Side-chain replacements in a minibinder against the transcriptional regulator MraZ

Target, MraZ from Pseudomonadota: MSSLYLGCALCEVDAEGNVLLADTMARTLGLPAPEEPLFLSTHERDQCLVGYARSHLQEIRTRTERWRLADEDAGRDAQRHHERMRRLFGIVEVAPRSAQGLMLPAVMRHLGRIESMALIVGTGDRFEIWNPRIAVTHVDGRFRELASWQVMHRRTPRAGSRRLRPVRR

Starting binder, 70 residues: MSFADKFWLWMKRIFKRLGDGPKSDAVLRAIVEYGEDEEKLVEELSKYLTDEEIEEFLAIIKQAREEAAQ

Folding the sequences together gives this model.
């Protein structure tokens, strides 16, 4: 029912903002088919982007309505709900998909401080997009270690070639 | 001390000196792209880093390879 985002990938970002992501890697991370829209927002605390499918957006909307009703039943003022809605839905962009990968709109590249590379991290019901410089210096030591491993042990083949052995007939 | 701890400290020093911007991005990109080609890596890093800083990093990447081989 809900999407499940797992694993991580260190990707190149081209001059147009496309995160270059092969279809096989996208499937491994849990990204839906390219025809399905992905949404981007900013993280609540960390300097990264958050991405998710429409089902998660609908789930957030349902959850906030429950919170609104609970506030109303408790006699709490509606201003807090409006502020919560602004934070949760204030900046949300559709991220176009193509054969080349996932395109980050300019406003999202600015907000996430994304430059020439992006580290994509699955977090279950959503994924994160990090500037790898921020990830390798993050306060969370386990996350830094993951990011450092991706940087130091990257094995992506050069353009047009794969790390394949010839198959004998 | 693991290679990841050494890399973290090295990156913090480099980012402090170069600033949080395109120079630091270029350093990290060179490491990612040319980590298996030491001659090219040194050529690219020399655009931004001192010889001492490059020597420090080469020791770190050598350790990372040794740890991966275990």
């Amino acid at each position: 029912m809900s999407s499940l985002y797992l694993g991580c990938a260190l990707c190149e970002v081209d001059a147009e903002g496309n995160v270059l992501l092969a279809d096989t890697m996208a499937r491994t991370l849990g990204l839906p088919a390219p025809e399905e829209p992905l949404f981007l927002s900013t993280h609540e605390r960390d300097q990264c982007l958050v991405g998710y499918a429409r089902s998660h957006l609908q789930e957030i909307r349902t959850r906030t309505e429950r919170w609104r009703l609970a506030d109303e039943d408790a006699g709490r003022d509606a201003q807090r709900h409006h502020e919560r809605m602004r934070r949760l839905f204030g900046i949300v962009e559709v991220a176009p998909r193509s054969a080349q990968g996932l395109m980050l709109p300019a406003v999202m590249r600015h907000l996430g401080r994304i430059e020439s590379m992006a580290l994509i991290v699955g977090t279950g019901d959503r994924f994160e997009i990090w500037n790898p410089r921020i990830a390798v210096t993050h306060v969370d030591g386990r996350f830094r270690e993951l990011a450092s491993w991706q940087v130091m042990h990257r094995r992506t083949p050069r353009a047009g070639s794969r790390r394949l052995r010839p198959v004998r007939r | 001390m693991s290679f990841a701890d050494k890399f973290w400290l090295w990156m913090k020093r480099i980012f402090k000196r170069l600033g949080d911007g395109p120079k630091s991005d270029a350093v990290l990109r060179a490491i990612v792209e040319y980590g298996e080609d030491e001659e090219k890596l040194v050529e690219e890093l020399s655009k931004y880093l001192t010889d001492e800083e490059i020597e420090e990093f080469l020791a770190i990447i050598k350790q990372a390879r040794e740890e991966a081989a275990q």

The site combines a nonpolar surface (target Leu10, Met117, Val136, Trp149, Val151 and Met152) with polar and charged groups (target Arg113, Glu115, Ser116, Arg133, Thr137 and Arg144). The binder meets it mainly through helices 1 and 2. All structures and outcomes here are computed predictions, not experimental measurements. Each design is made from the running best, initially the starting binder, and compared with it. Residues belong to the binder unless marked as the target's.

Design 1. For binding to the target, Arg29→Ala + Ala64→Ser is predicted to be neutral. In helix 2, Arg29 lies against target Ser116 and Met117, whereas alanine only grazes the methionine. In helix 4, Ser64 turns marginal contacts into packing against target Met152 and a backbone hydrogen bond with target His153. A loss and a gain may cancel, or both may be minor. Neither replacement is kept.

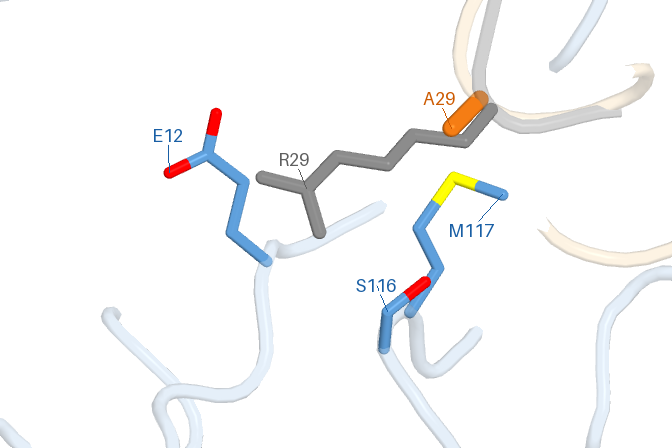
Arg29→Ala, with the old side chain in gray, the new one in orange, and target Glu12, Ser116 and Met117 in blue. Throughout, dashed lines are the polar contacts of just the one model drawn; the description keeps to bonds found in a majority of the models.

Design 2. The Trp8→Ala variant gains predicted affinity. The helix 1 tryptophan rests on target Thr137 and Arg144, which alanine scarcely reaches, but Lys12 now settles against target Thr137. The bulky ring may have hindered the seating of the helix. This design becomes the running best.

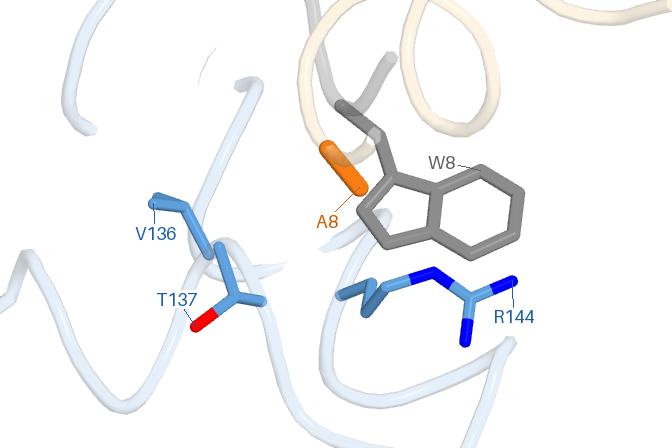
Trp8→Ala beside target Val136, Thr137 and Arg144.

Design 3. With Asp25→Asn, modelled binding is far weaker than that of the running best. In helix 2, Asp25 hydrogen-bonds to target Ser116 while lying near the like charge of target Glu115. Asparagine bonds to target Glu115 and Arg133 instead. The Ser116 bond on the target, or the binder's negative charge here, seems to matter more than relief of the repulsion. Asp25 stays.

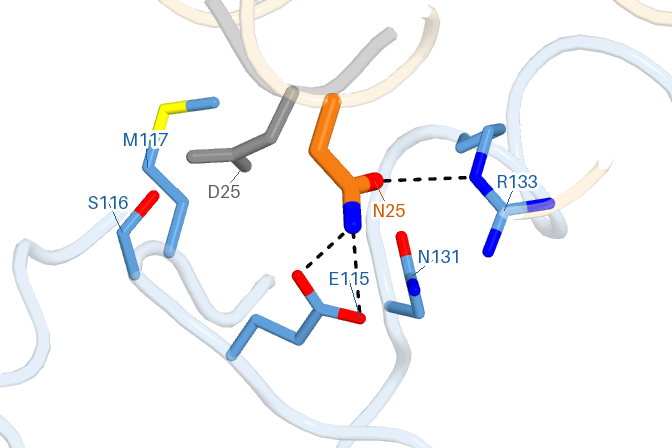
Asp25→Asn among target Glu115, Ser116 and Arg133.

Design 4. Bearing Ser2→Asn + Gly21→Asp, the binder is expected to bind more strongly. Position 2 only brushes target Glu145 before and after. In helix 2, where glycine makes little contact, Asp21 forms a salt bridge with target Arg133 and lies against target Glu115 despite their like charges. The bridge is a plausible cause, though this design does not separate the replacements. Both are carried forward.

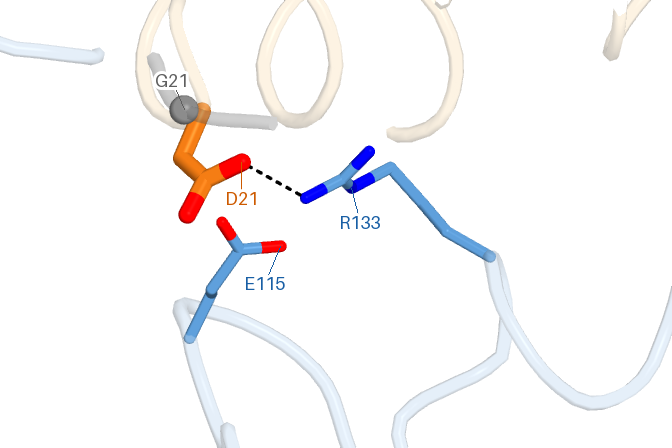
Gly21→Asp with target Glu115 and Arg133.

Design 5. Pro22→Glu is computed to be detrimental to binding. Neither residue holds a steady target contact from this position early in helix 2, so the contacts do not explain the loss. Pro22 is retained.

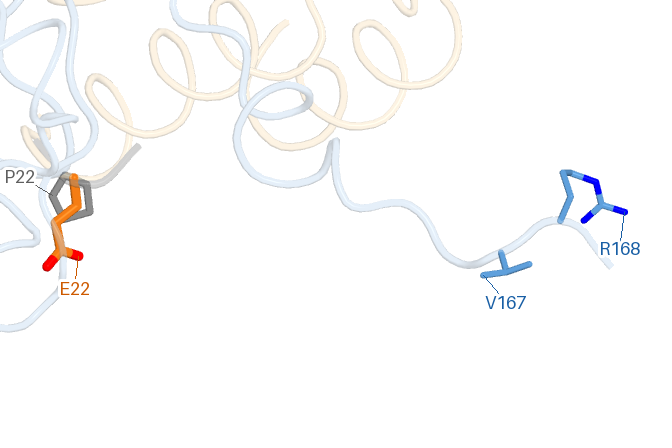
Pro22→Glu, shown with target Val167 and Arg168.

Design 6. The Arg29→Met variant loses a great deal of predicted affinity. Arginine hydrogen-bonds to target Ser116 and leans on target Met117. Methionine touches both but supplies neither the bond nor the charge. That loss may contribute, although alanine is tolerated in the different setting of design 1. The running best is unchanged.

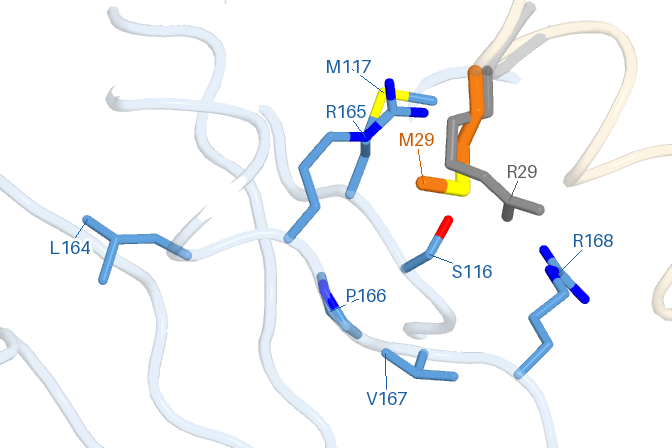
Arg29→Met with target Ser116, Met117 and the stretch from Leu164 to Arg168.

Design 7. For Met11→Leu, predicted binding is on par with that of the running best. Both side chains reach from helix 1 to target Val136, suggesting that either aliphatic group can serve. Nearby, Phe15 gains contact with target Thr137 while Phe7 loses target Val136. Met11 stays.

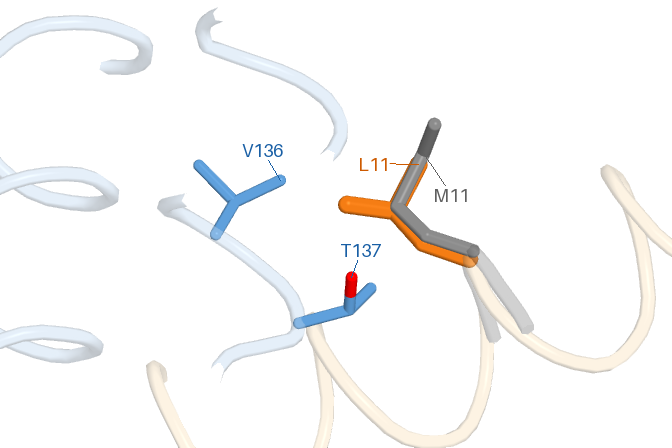
Met11→Leu beside target Val136 and Thr137.

Design 8. Carrying Phe3→Pro + Phe57→Tyr, the binder is predicted to bind less strongly. Phe3 covers target Ser148, Trp149 and Met152, and Phe57 meets the same methionine from helix 4. Both new residues only skim that methionine, although Ile61 comes into contact with it. Reduced aromatic packing probably costs binding, but the share of each replacement is unknown. Neither is kept.

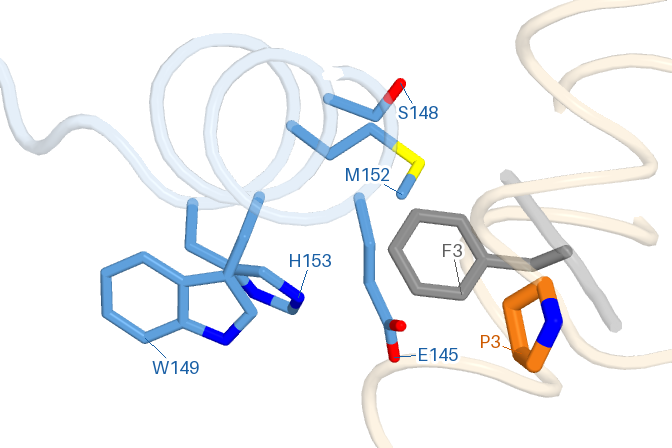
Phe3→Pro with target Ser148, Trp149 and Met152.

Design 9. For binding to the target, Phe7→Tyr + Arg29→Met is predicted to be highly detrimental. Phe7 sits among target Val136, Ser148, Val151 and Met152, a largely nonpolar setting that may suit a hydroxyl poorly. The variant cannot be placed reliably on the target, so its contacts are unknown. Because Arg29→Met alone causes a large drop, the tyrosine's effect remains unresolved. Both are discarded.

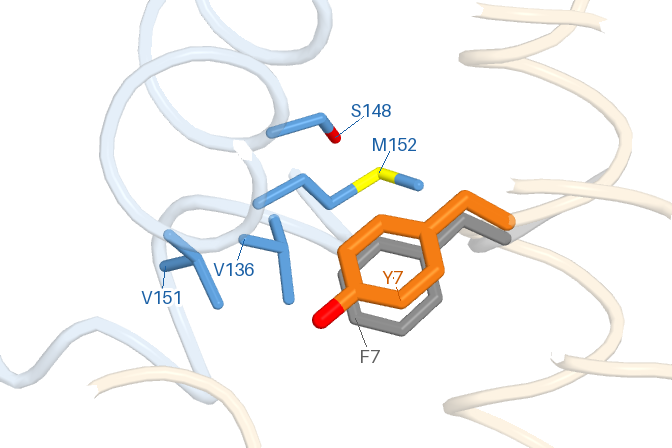
Phe7→Tyr with target Val136, Ser148, Val151 and Met152.

Design 10. The Glu33→Asp variant gains computed affinity. This helix 2 residue keeps its charge and shortens, exchanging a faint contact with target Leu164 for an equally faint one with target Arg154. Such marginal contacts leave the gain unexplained. Asp33 joins the running best.

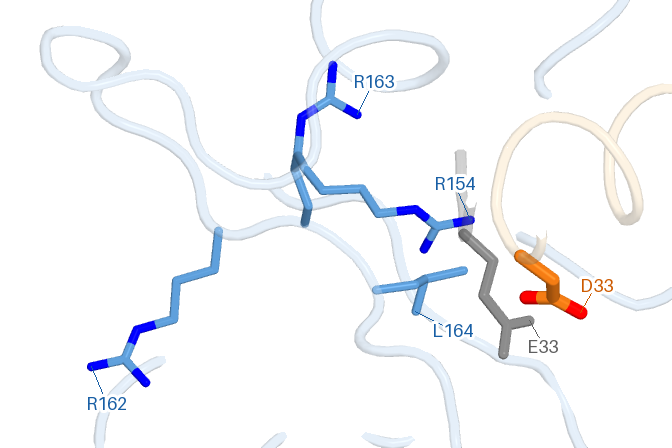
Glu33→Asp with target Arg154, Arg162, Arg163 and Leu164.

Design 11. With Asp5→Met + Lys12→Leu, modelled binding is weaker than that of the running best. In helix 1, the salt bridge from Asp5 to target Arg144 gives way to simple packing, while leucine keeps the lysine's contact with target Thr137. The lost bridge is a possible cause, but neither replacement is tested alone. Neither is carried forward.

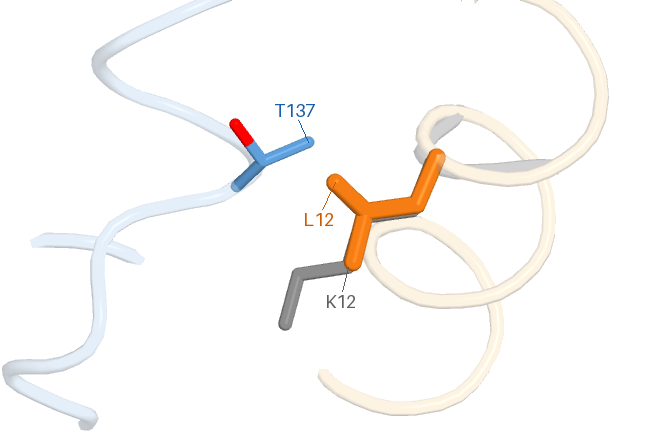
Lys12→Leu beside target Thr137.

Design 12. Bearing Asp21→Gln, the binder is expected to bind far less strongly. In the running best, Asp21 forms salt bridges with target Arg113 and Arg133. Neutral glutamine loses both and keeps only the packing against target Glu115. This single replacement supports the inference from design 4 that a carboxylate suits the position, and Asp21 stays.

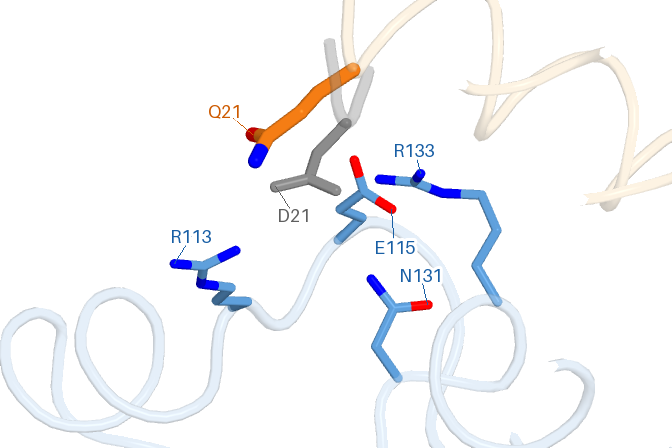
Asp21→Gln among target Arg113, Glu115, Asn131 and Arg133.

Design 13. Arg29→Thr is computed to be highly detrimental to binding. Here Arg29 forms a salt bridge with target Glu12, lies along target Met117 and hydrogen-bonds to the backbone of target Ser116. Threonine offers only a hydrogen bond to that serine. Arginine's reach and charge appear valuable in this background, although design 1 shows that they are not always required. Arg29 is retained.

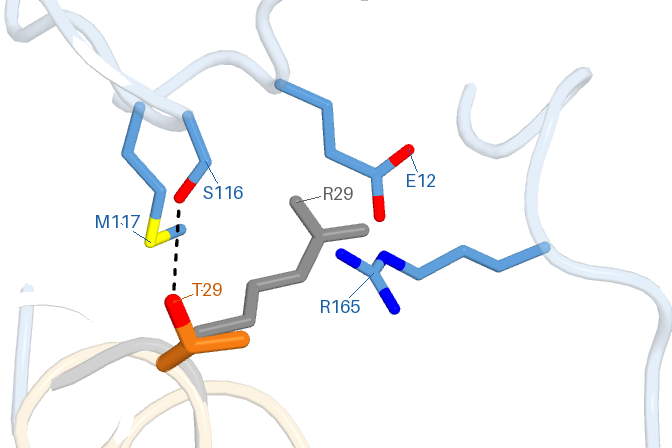
Arg29→Thr with target Glu12, Ser116 and Met117.

Design 14. The Met11→Phe + Glu33-derived Asp33→Pro variant suffers a large loss of predicted affinity. Phe11 keeps the methionine's contacts with target Arg133 and Thr137 but loses target Val136. Pro33 gives up the faint contact with target Arg154, and elsewhere Asp21 loses its bridge to target Arg113. Proline may distort helix 2, the rigid ring may fit poorly, or both. The pair is dropped.

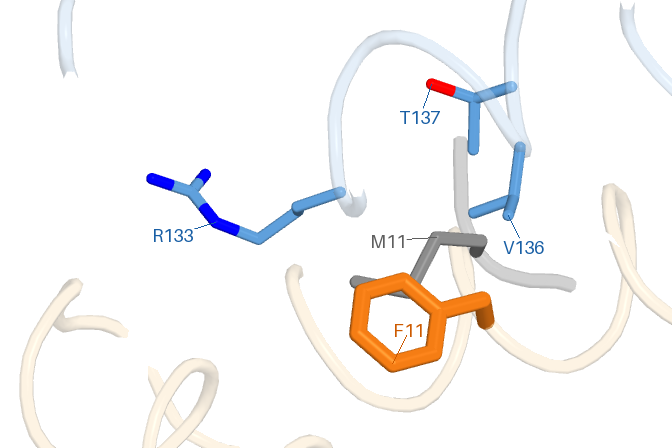
Met11→Phe beside target Arg133, Val136 and Thr137.

Design 15. For Ala8→Gly, predicted binding is far weaker than that of the running best. Ala8 now rests on target Arg144, whereas glycine only grazes target Val136 and Thr137. Met11 also loses target Arg133, and Asp21 its bridge to target Arg113. Together with design 2, this suggests that the position needs a small, helix-stabilizing side chain, tryptophan being too bulky and glycine too flexible. Ala8 stays.

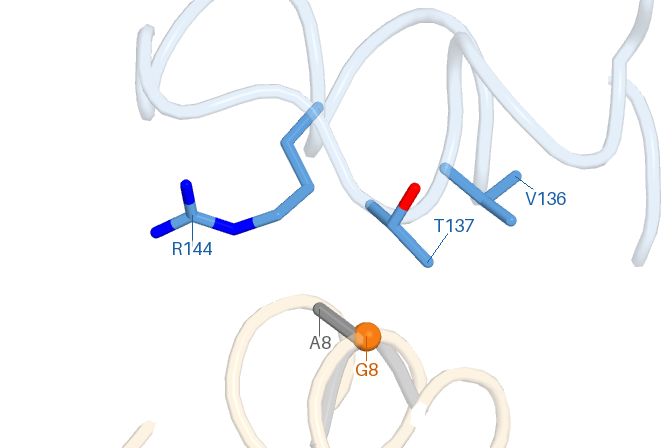
Ala8→Gly with target Val136, Thr137 and Arg144.

Design 16. Carrying Pro22→Tyr, the binder is expected to bind with about the same strength. Pro22 lies against target Glu115 in the running best, while tyrosine hardly touches it. Proline itself thus seems dispensable, and the loss in design 5 may reflect extra negative charge in an already acidic neighborhood. The replacement is not kept.

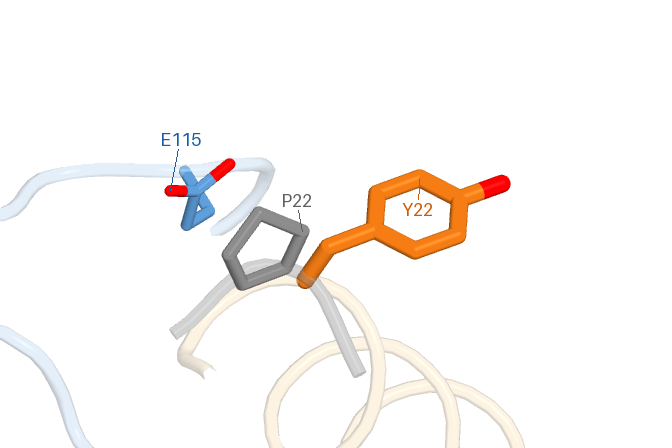
Pro22→Tyr beside target Glu115.

The overall best is design 10, which carries Ser2→Asn + Trp8→Ala + Gly21→Asp + Glu33→Asp. Its predicted binding is far stronger than that of the starting binder, and its interface is modelled with confidence.

Final binder: MNFADKFALWMKRIFKRLGDDPKSDAVLRAIVDYGEDEEKLVEELSKYLTDEEIEEFLAIIKQAREEAAQ

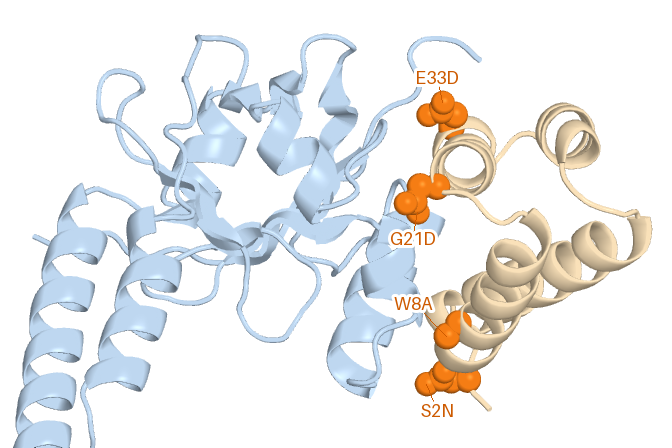
The final complex, with the target in pale blue, the binder in pale orange, and side chains that differ from the start as orange spheres.

Against MraZ, the predictions favor nonpolar packing flanked by well-placed charges. Phe3, Phe7 and Phe57 gather around target Met152, while Leu28, Ile31 and Val32, which are not varied here, cover target Pro132, Val151, Leu10 and Met117. Position 8 does best with alanine, and position 11 accepts methionine or leucine against target Val136. The best-supported polar choices are Asp21 for target Arg113 and Arg133, Asp25 for target Ser116, and, in the later backgrounds, Arg29 for target Glu12 and Ser116. Asp5 opposite target Arg144 has less direct support, and aspartate is preferred to glutamate at position 33 for unclear reasons.

The predictions disfavor glutamine at 21, asparagine at 25, methionine or threonine at 29, tryptophan or glycine at 8, and glutamate at 22. Proline at 3 or 33, tyrosine at 7 or 57, phenylalanine at 11 and nonpolar residues at 5 and 12 also warrant caution, though each is seen only alongside another replacement.